A nanobody against a stress responsive protein from Spirochaetota

A surface that mixes hydrocarbon with charge poses a chemical problem: a binder must cover the nonpolar patches while replacing the water it strips from polar groups. The site considered here, on a stress responsive protein from Spirochaetota (possibly one domain of it), was such a surface, formed mainly by helices and neighboring strands. The binder was a nanobody. None of its variants was made or assayed, so all structures and binding effects are predictions.

Target sequence: MLRHIVMWKLKGSIVERKENSQKISDLLNGLKGKVPSIKELTISINSNKAPIDNWDVMLDTTFESFEALGEYQIHPLHKEVATVISNLREARSCIDFEF

Starting nanobody, numbered sequentially like the target: QVQLQESGGGLVQAGGSLTLSCAVSGLTFSNYNMGWFRQAPGKEREFVAAISGSGGSTYYTDSVKGRFTISRDNAKNTVFLQMNSLKPEDTAVYYCAAELDEPFYFFYSEEFYDYWGQGTQVTVSS

In silico complex, binder last:
Amino acid sequence: MLRHIVMWKLKGSIVERKENSQKISDLLNGLKGKVPSIKELTISINSNKAPIDNWDVMLDTTFESFEALGEYQIHPLHKEVATVISNLREARSCIDFEF
Amino acid sequence: QVQLQESGGGLVQAGGSLTLSCAVSGLTFSNYNMGWFRQAPGKEREFVAAISGSGGSTYYTDSVKGRFTISRDNAKNTVFLQMNSLKPEDTAVYYCAAELDEPFYFFYSEEFYDYWGQGTQVTVSS
Repeated sequence: MLRHIVMWKLKGSIVERKENSQKISDLLNGLKGKVPSIKELTISINSNKAPIDNWDVMLDTTFESFEALGEYQIHPLHKEVATVISNLREARSCIDFEF
Repeated sequence: QVQLQESGGGLVQAGGSLTLSCAVSGLTFSNYNMGWFRQAPGKEREFVAAISGSGGSTYYTDSVKGRFTISRDNAKNTVFLQMNSLKPEDTAVYYCAAELDEPFYFFYSEEFYDYWGQGTQVTVSS
């Protein structure tokens, strides 16, 4: 099994970052059941009680393998969502590990 | 509108050097991994070199390692391919390509690249 975790820091004001965090969460959750290679998908948004300088949104996904991750990456629905996120984000980080 | 435009191709003698450039517009360049691919007459397009959005990771096909160097200038939205010690088998149309900075495991596979240039001809005479 492969775990693919991504975090984003978003552009804009505090209000814009909160609104766009929810937009990204909705788009990514929309991939559940539509992209066959995804085994698990969870989105987390930085708490309203947490420091504003923390990163804004985290994706936590599980795949059977690196090949399954590749199928996810090239899936048209994922490419559309990734493009939207790329226009909203200031930074991206990622960790991939087997378990 | 995303555009990728290669330049710097031409005719060069074996053992010579050539620098390809690819100017990119219509996207946030630092968010994109960049690749160079080439297609010789009658052959499938093949991976040559790739560089991560930050420039921190570079990859090469075995036949060009030690001879070719990929680099990028994020301030100028340009990716480069420095080609040294050129051989007749390097003769091809060279394409630059862009992939959004997802996990950069499949840099060798053209299906992961979303945007492509028109190509520039490199001809290496013996």

The starting binder relied mostly on its third binding loop, CDR3. Its L100, P103, Y105, F106 and F112 lay against the target's helices and adjoining strands, while its D101, E102 and D114 formed salt bridges with target R89, R92 and K79, respectively. From CDR1, binder N31 hydrogen-bonded to target S86 and R89. Each variant was compared with the parent, meaning the best design up to that point.

The first mutation, S109K, seemed to help predicted binding. Neither serine nor lysine at this CDR3 position held a steady contact with the target, so the contacts did not explain the gain. This variant became the parent.

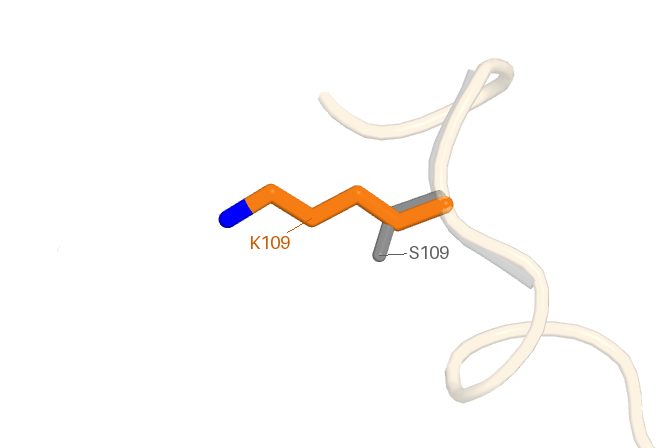
Close-up of S109K, with no target residue near enough to draw; in the close-ups the old side chain is gray, the new one orange and target residues blue. The close-ups each come from a single predicted structure, whose polar contacts are dashed; the description keeps to bonds found in a majority of the models.

Following N31L/L100F, the binder was predicted to bind far more weakly. Binder N31 had rested against target R89, which the leucine only grazed. L100 had fitted against target A82 and S86 on a helix, whereas the phenylalanine made just glancing contact with T83 and S86. Losing a polar amide beside arginine and swapping a flexible branched chain for a rigid ring were both plausible costs. The parent was kept.

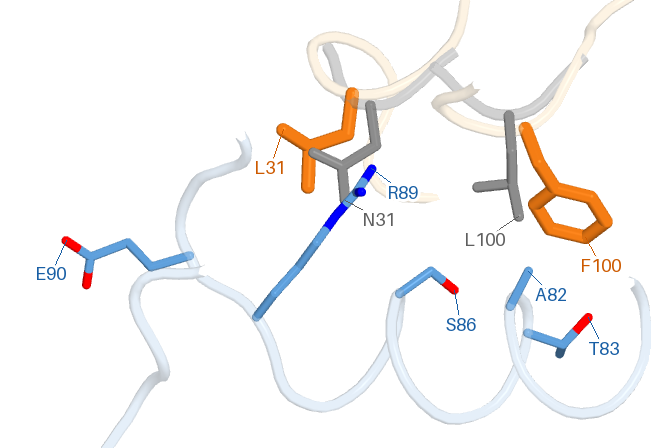
L100F and N31L, with target A82, T83, S86 and R89.

With N31R/P103E/F112W, the complex was expected to be far less stable, and no reliable binding arrangement emerged. In the parent, binder N31 met target R89, P103 sat against H4 and L69 with its backbone hydrogen-bonded to Q73, and F112 covered G70, Q73 and I74. The mutations risked putting like charges together, burying an acid and crowding a helix, but their effects could not be separated. The variant was dropped.

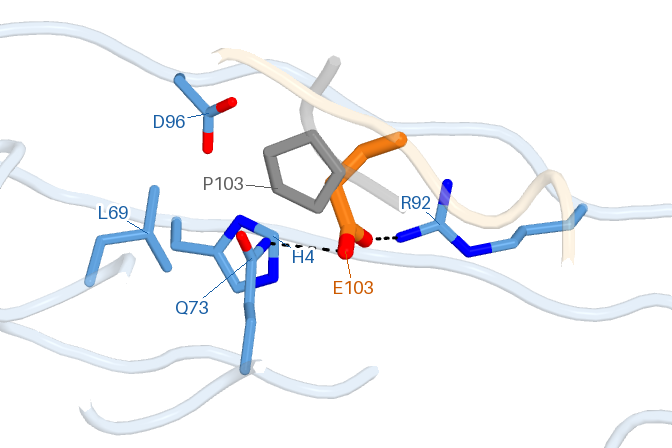
P103E, with target H4, L69, Q73, R92 and D96.

Y32F/D101E/Y105H seemed to hurt predicted binding severely, again leaving the binder's placement uncertain. Binder Y32 had only brushed target S86, and D101 had made a backbone hydrogen bond with R92. Binder Y105 had more to lose, since it lay against target F66 and L69 and hydrogen-bonded to D96. A shorter, more polar histidine might have failed at both jobs, although it was not tested alone. The parent stayed.

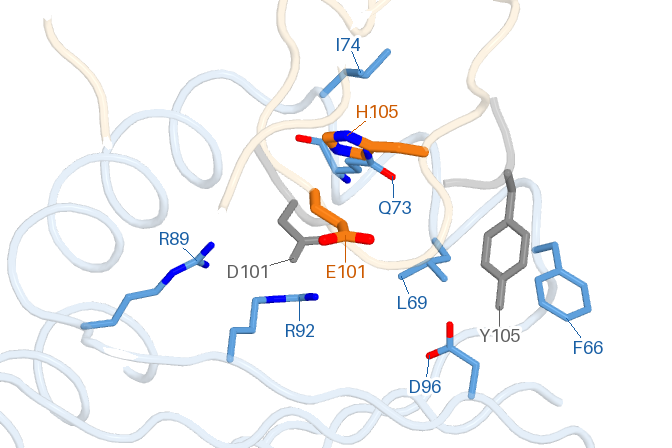
Y105H and D101E laid onto the earlier design's pose, with target F66, L69, Q73, R89, R92 and D96.

After D101E/P103I/Y105S, modelled binding was much weaker, and the loop sat differently. Binder E101 formed a salt bridge with target R89, and E102 switched its own from R92 to R89. However, I103 lay against target Q73 and K79 instead of H4 and L69, and S105 scarcely reached Q73, abandoning F66, L69 and D96. The new ion pairs apparently could not pay for the lost packing, and the variant was discarded.

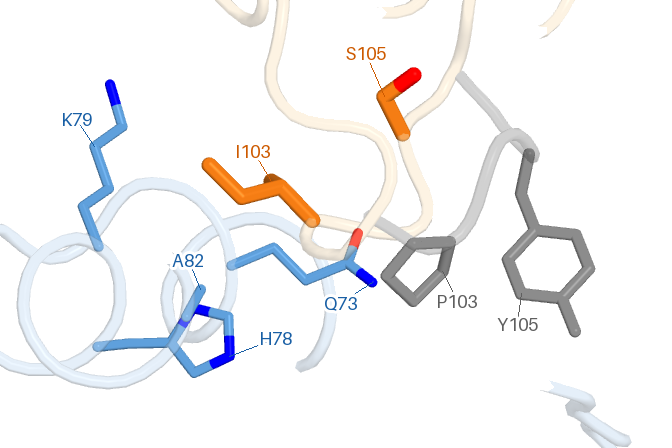
P103I and Y105S, with the old binder laid onto the new pose and target Q73, H78, K79 and A82 drawn.

Given Y32W/L100F/D114N, the computed complex was less stable. Binder W32 settled against target T83 and S86 and hydrogen-bonded to S86, F100 touched A82, S86 and R89, and binder T28 gained a hydrogen bond to target K11. Yet the neutral N114 could only lean on target K79, where aspartate had formed a salt bridge. That loss may have outweighed the additions, or the larger rings may have fitted poorly. Added contact did not ensure a better design, and the parent was retained.

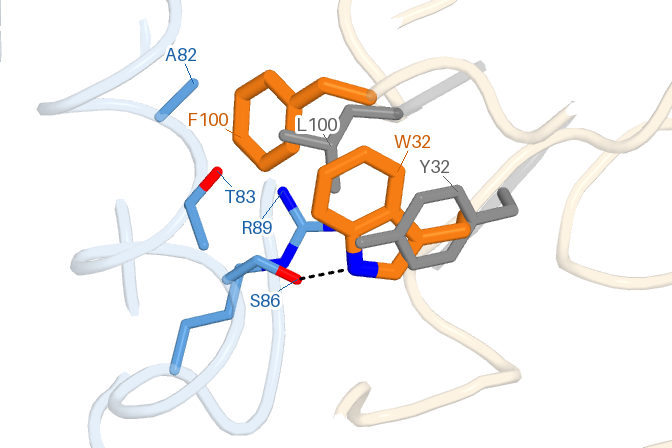
L100F and Y32W, with target A82, T83, S86 and R89.

P103N/F107P appeared to improve predicted binding. Binder N103 gave up the proline's contacts with target H4 and L69, instead hydrogen-bonding to R92 and resting on C94 in the strand. Binder E102 took over the backbone bond to target Q73 and gained a hydrogen bond to H78, while Y105 added packing against Q73 and D101 lost its backbone bond to R92. A neutral amide can accept a hydrogen bond from arginine without burying another charge. Position 107 had no steady contact before or after, but a proline there could have shaped the loop, so neither mutation earned sole credit. Both passed into the new parent.

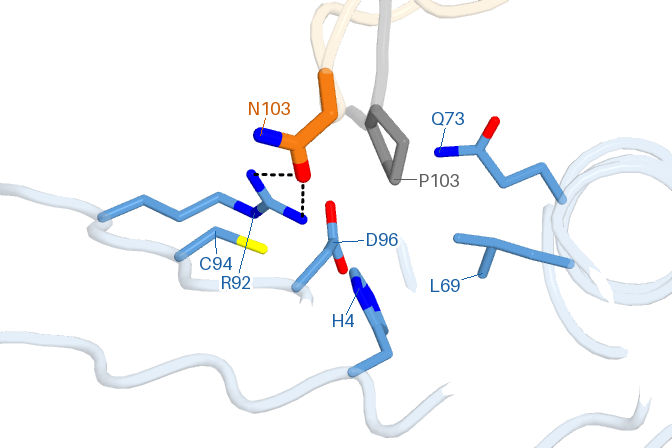
P103N, with target H4, L69, Q73, R92, C94 and D96.

Following Y105Q/F106L/D114E, the binder was expected to bind far more weakly and could not be placed with confidence. The parent's Y105 and F106 had laid neighboring rings along the target helix that carried F66, L69, G70 and Q73, while its D114 paired with K79. Glutamate preserved that charge, so removing both rings was the likelier cause, though unproven. The mutations were not kept.

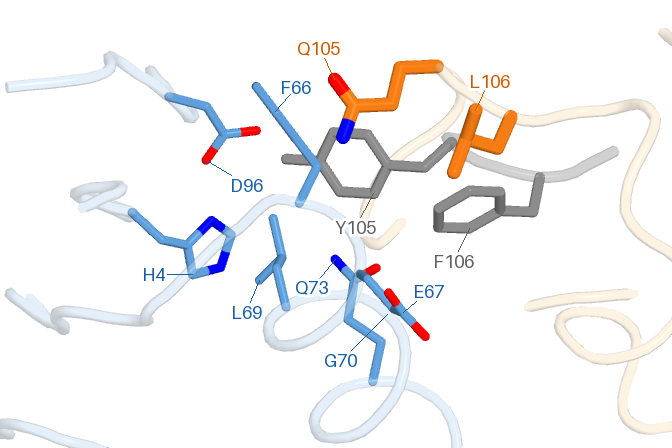
Y105Q and F106L, with target H4, F66, L69, G70, Q73 and D96.

With T28N/G56R/E99G, the modelled complex was about as stable as before. Binder position 28, in CDR1, exchanged a faint touch on target N87 for one on K11. Positions 56, in CDR2, and 99, in CDR3, had no lasting contact in either design. Binder F106 gained contact with target F66, and E111 with I74 and K79, without evident net benefit. The parent was unchanged.

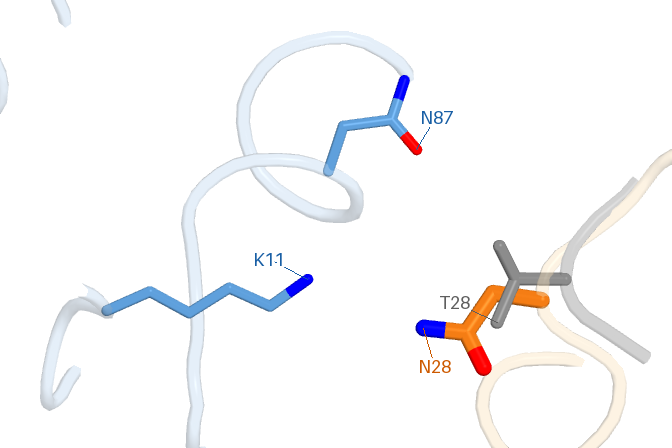
T28N, with target K11 and N87.

Y105T, on its own, seemed to hurt predicted binding. Threonine still touched target F66 but lost L69, Q73 and the hydrogen bond to D96. Binder N103 also let go of target R92 and C94, and E102 of H78, although F106 picked up F66. A hydroxyl on a short side chain was thus no substitute for tyrosine, whose ring probably both filled the space and carried the hydroxyl out to the aspartate. Y105 was retained.

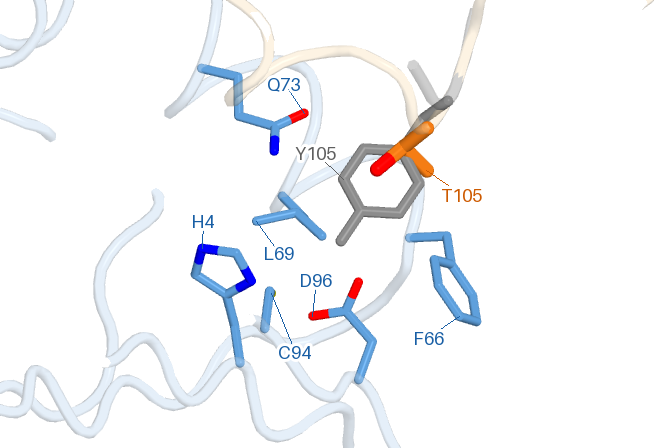
Y105T, with target H4, F66, L69, Q73, C94 and D96.

After E102D/N103E/Y105F, predicted binding was far weaker, with no dependable model of the complex. The mutations shortened binder E102, which had reached target H78 and R92, put a charge in place of the amide bonded to R92, and removed the hydroxyl that tyrosine could offer D96. Even conservative-looking changes can disturb a polar network, but which mattered here was unresolved. The parent stood.

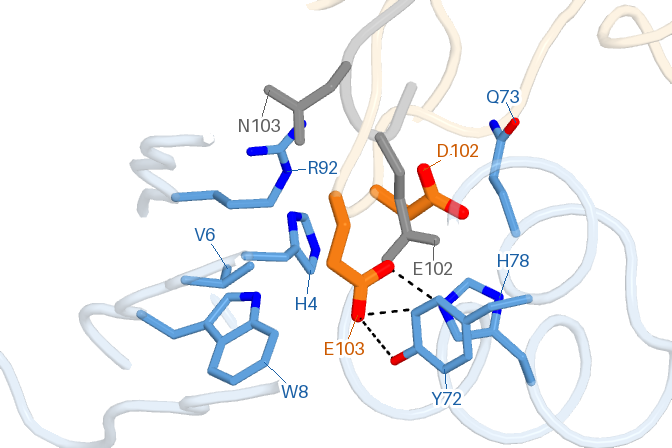
E102D and N103E, with target H4, Q73, H78 and R92.

Given N103D/F106L, the complex was computed to be much less stable, and its geometry was again uncertain. Aspartate might have seemed a natural partner for target R92, but target D96 lay on the same strand, and a partly buried acid is costly to dehydrate. Leucine also removed the flat ring that had covered target G70. Either change could have been responsible, and both were dropped.

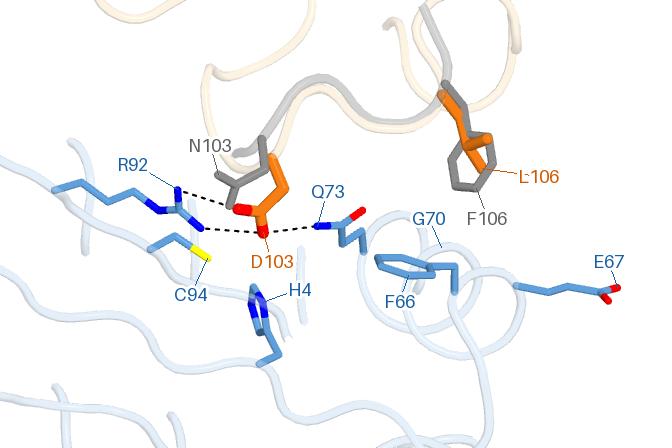
N103D and F106L, with target H4, F66, G70, R92 and C94.

L100A/D101N/N103R appeared very damaging to predicted binding. Binder A100 lost the leucine's hold on target A82 and S86, while position 101 only skimmed R89 in either form. Binder R103 left target R92 and C94 for Q73, bringing its positive charge close to K79, and E102 lost its bond to H78. Lost packing and charge repulsion probably both contributed. The parent was kept.

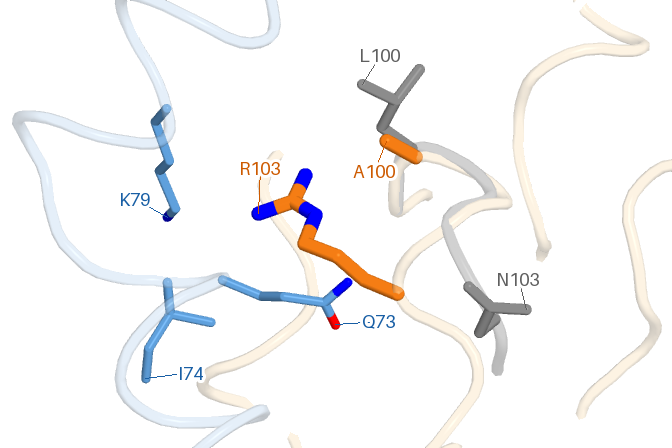
N103R and L100A, with the old binder laid onto the new pose and target Q73, I74 and K79 drawn.

Following Y105I alone, the binder was predicted to bind more weakly. Isoleucine kept target L69 but lost F66, Q73 and D96. Binder N103 slipped off target C94, and the backbone bond of E102 moved from Q73 to R92. Together with the threonine result, this suggested that neither a small hydroxyl-bearing residue nor a purely nonpolar branched one could match tyrosine's reach. Y105 stayed.

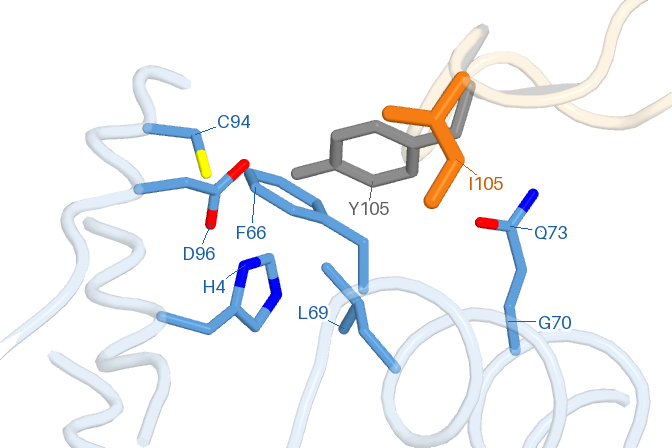
Y105I, with target H4, F66, L69, Q73, C94 and D96.

With T28N/G53A/G56R, the modelled complex was more stable. None of the new residues, in CDR1 and CDR2, steadily touched the target. Binder E102 even lost its bond to target H78, and D114 its packing against K79, though the salt bridge survived. The contacts therefore offered no explanation. Replacing glycines can stiffen a loop, and the earlier neutral variant with T28N/G56R had lacked G53A, but it had also carried E99G, so the cause remained open. This variant became the parent.

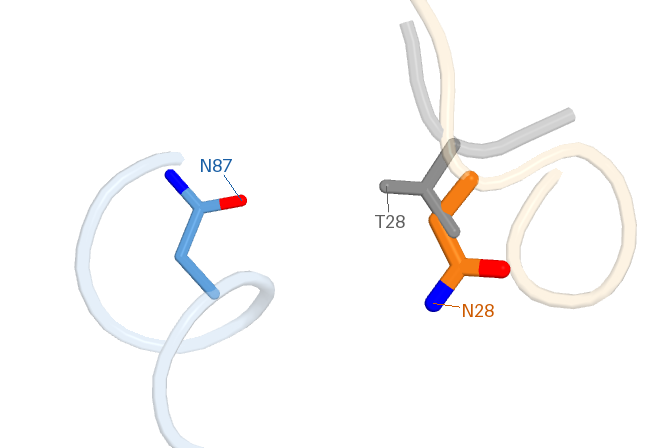
T28N, with target N87.

R56G/K109R/E111K seemed neutral for predicted binding. Binder R109 formed a salt bridge with target E67, where lysine had made no steady contact, and K111 lay against I74, which glutamate had barely reached. Position 56 remained out of contact. An exposed ion pair competes with water and may be worth little, or restoring the glycine may have offset a gain. The parent was retained.

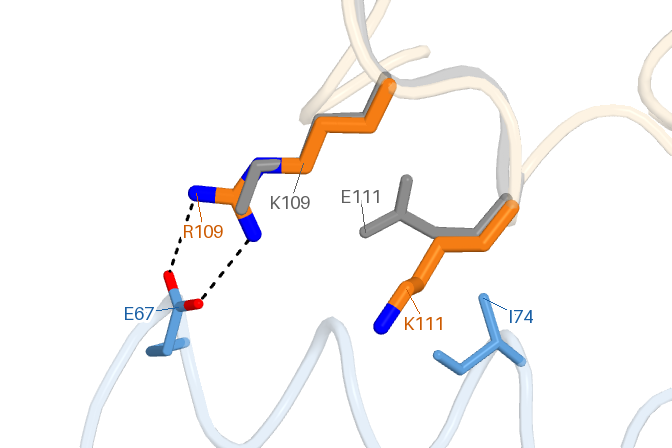
E111K and K109R, with target E67 and I74.

After F106W/F112Y/D114E, expected binding was weaker. Binder W106 covered target F66 as well as G70, Y112 kept the contacts with G70 and I74, and E114 kept the salt bridge to K79. Binder E102 also regained its bond to target H78. These contacts did not account for the decline, though the larger side chains might have carried a cost in strain or dehydration. The variant was set aside.

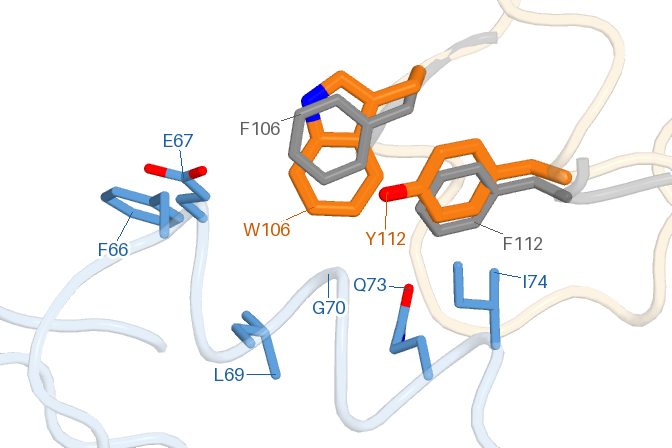
F112Y and F106W, with target F66, L69, G70, Q73 and I74.

The best design overall carried T28N/G53A/G56R/P103N/F107P/S109K. It was predicted to bind far better than the starting nanobody, and its interface was modelled with confidence.

Final sequence: QVQLQESGGGLVQAGGSLTLSCAVSGLNFSNYNMGWFRQAPGKEREFVAAISASGRSTYYTDSVKGRFTISRDNAKNTVFLQMNSLKPEDTAVYYCAAELDENFYFPYKEEFYDYWGQGTQVTVSS

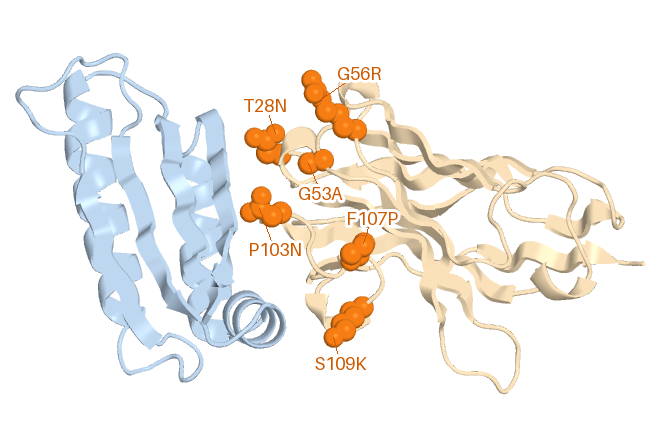
The whole final complex, with the target pale blue, the binder pale orange and side chains that differ from the start shown as orange spheres.

Taken together, the predictions favored an interface carried by CDR3, with tyrosine at binder position 105. In the final model it lay against target H4, F66, L69 and Q73 and hydrogen-bonded to H4 and D96, and this was the only interface position tested by single mutations. The other preferences rested on combined changes. They were for a neutral amide at binder 103 beside target R92 and C94, glutamate at 102 against R92 with its backbone bonded to Q73, and leucine at 100 against A82 and S86. Binder D101 added a backbone bond to target R89. Phenylalanines at binder 106 and 112 suited the flat patch left by target G70, with the latter also covering I74, and aspartate at 114 suited K79.

The predictions argued against replacing the tyrosine at 105, placing either charge at 103, or changing the size of the nonpolar residues at 100, 106 and 112. They gave no consistent reward for extra contacts or salt bridges, and they left room for gains at positions that did not steadily touch the target.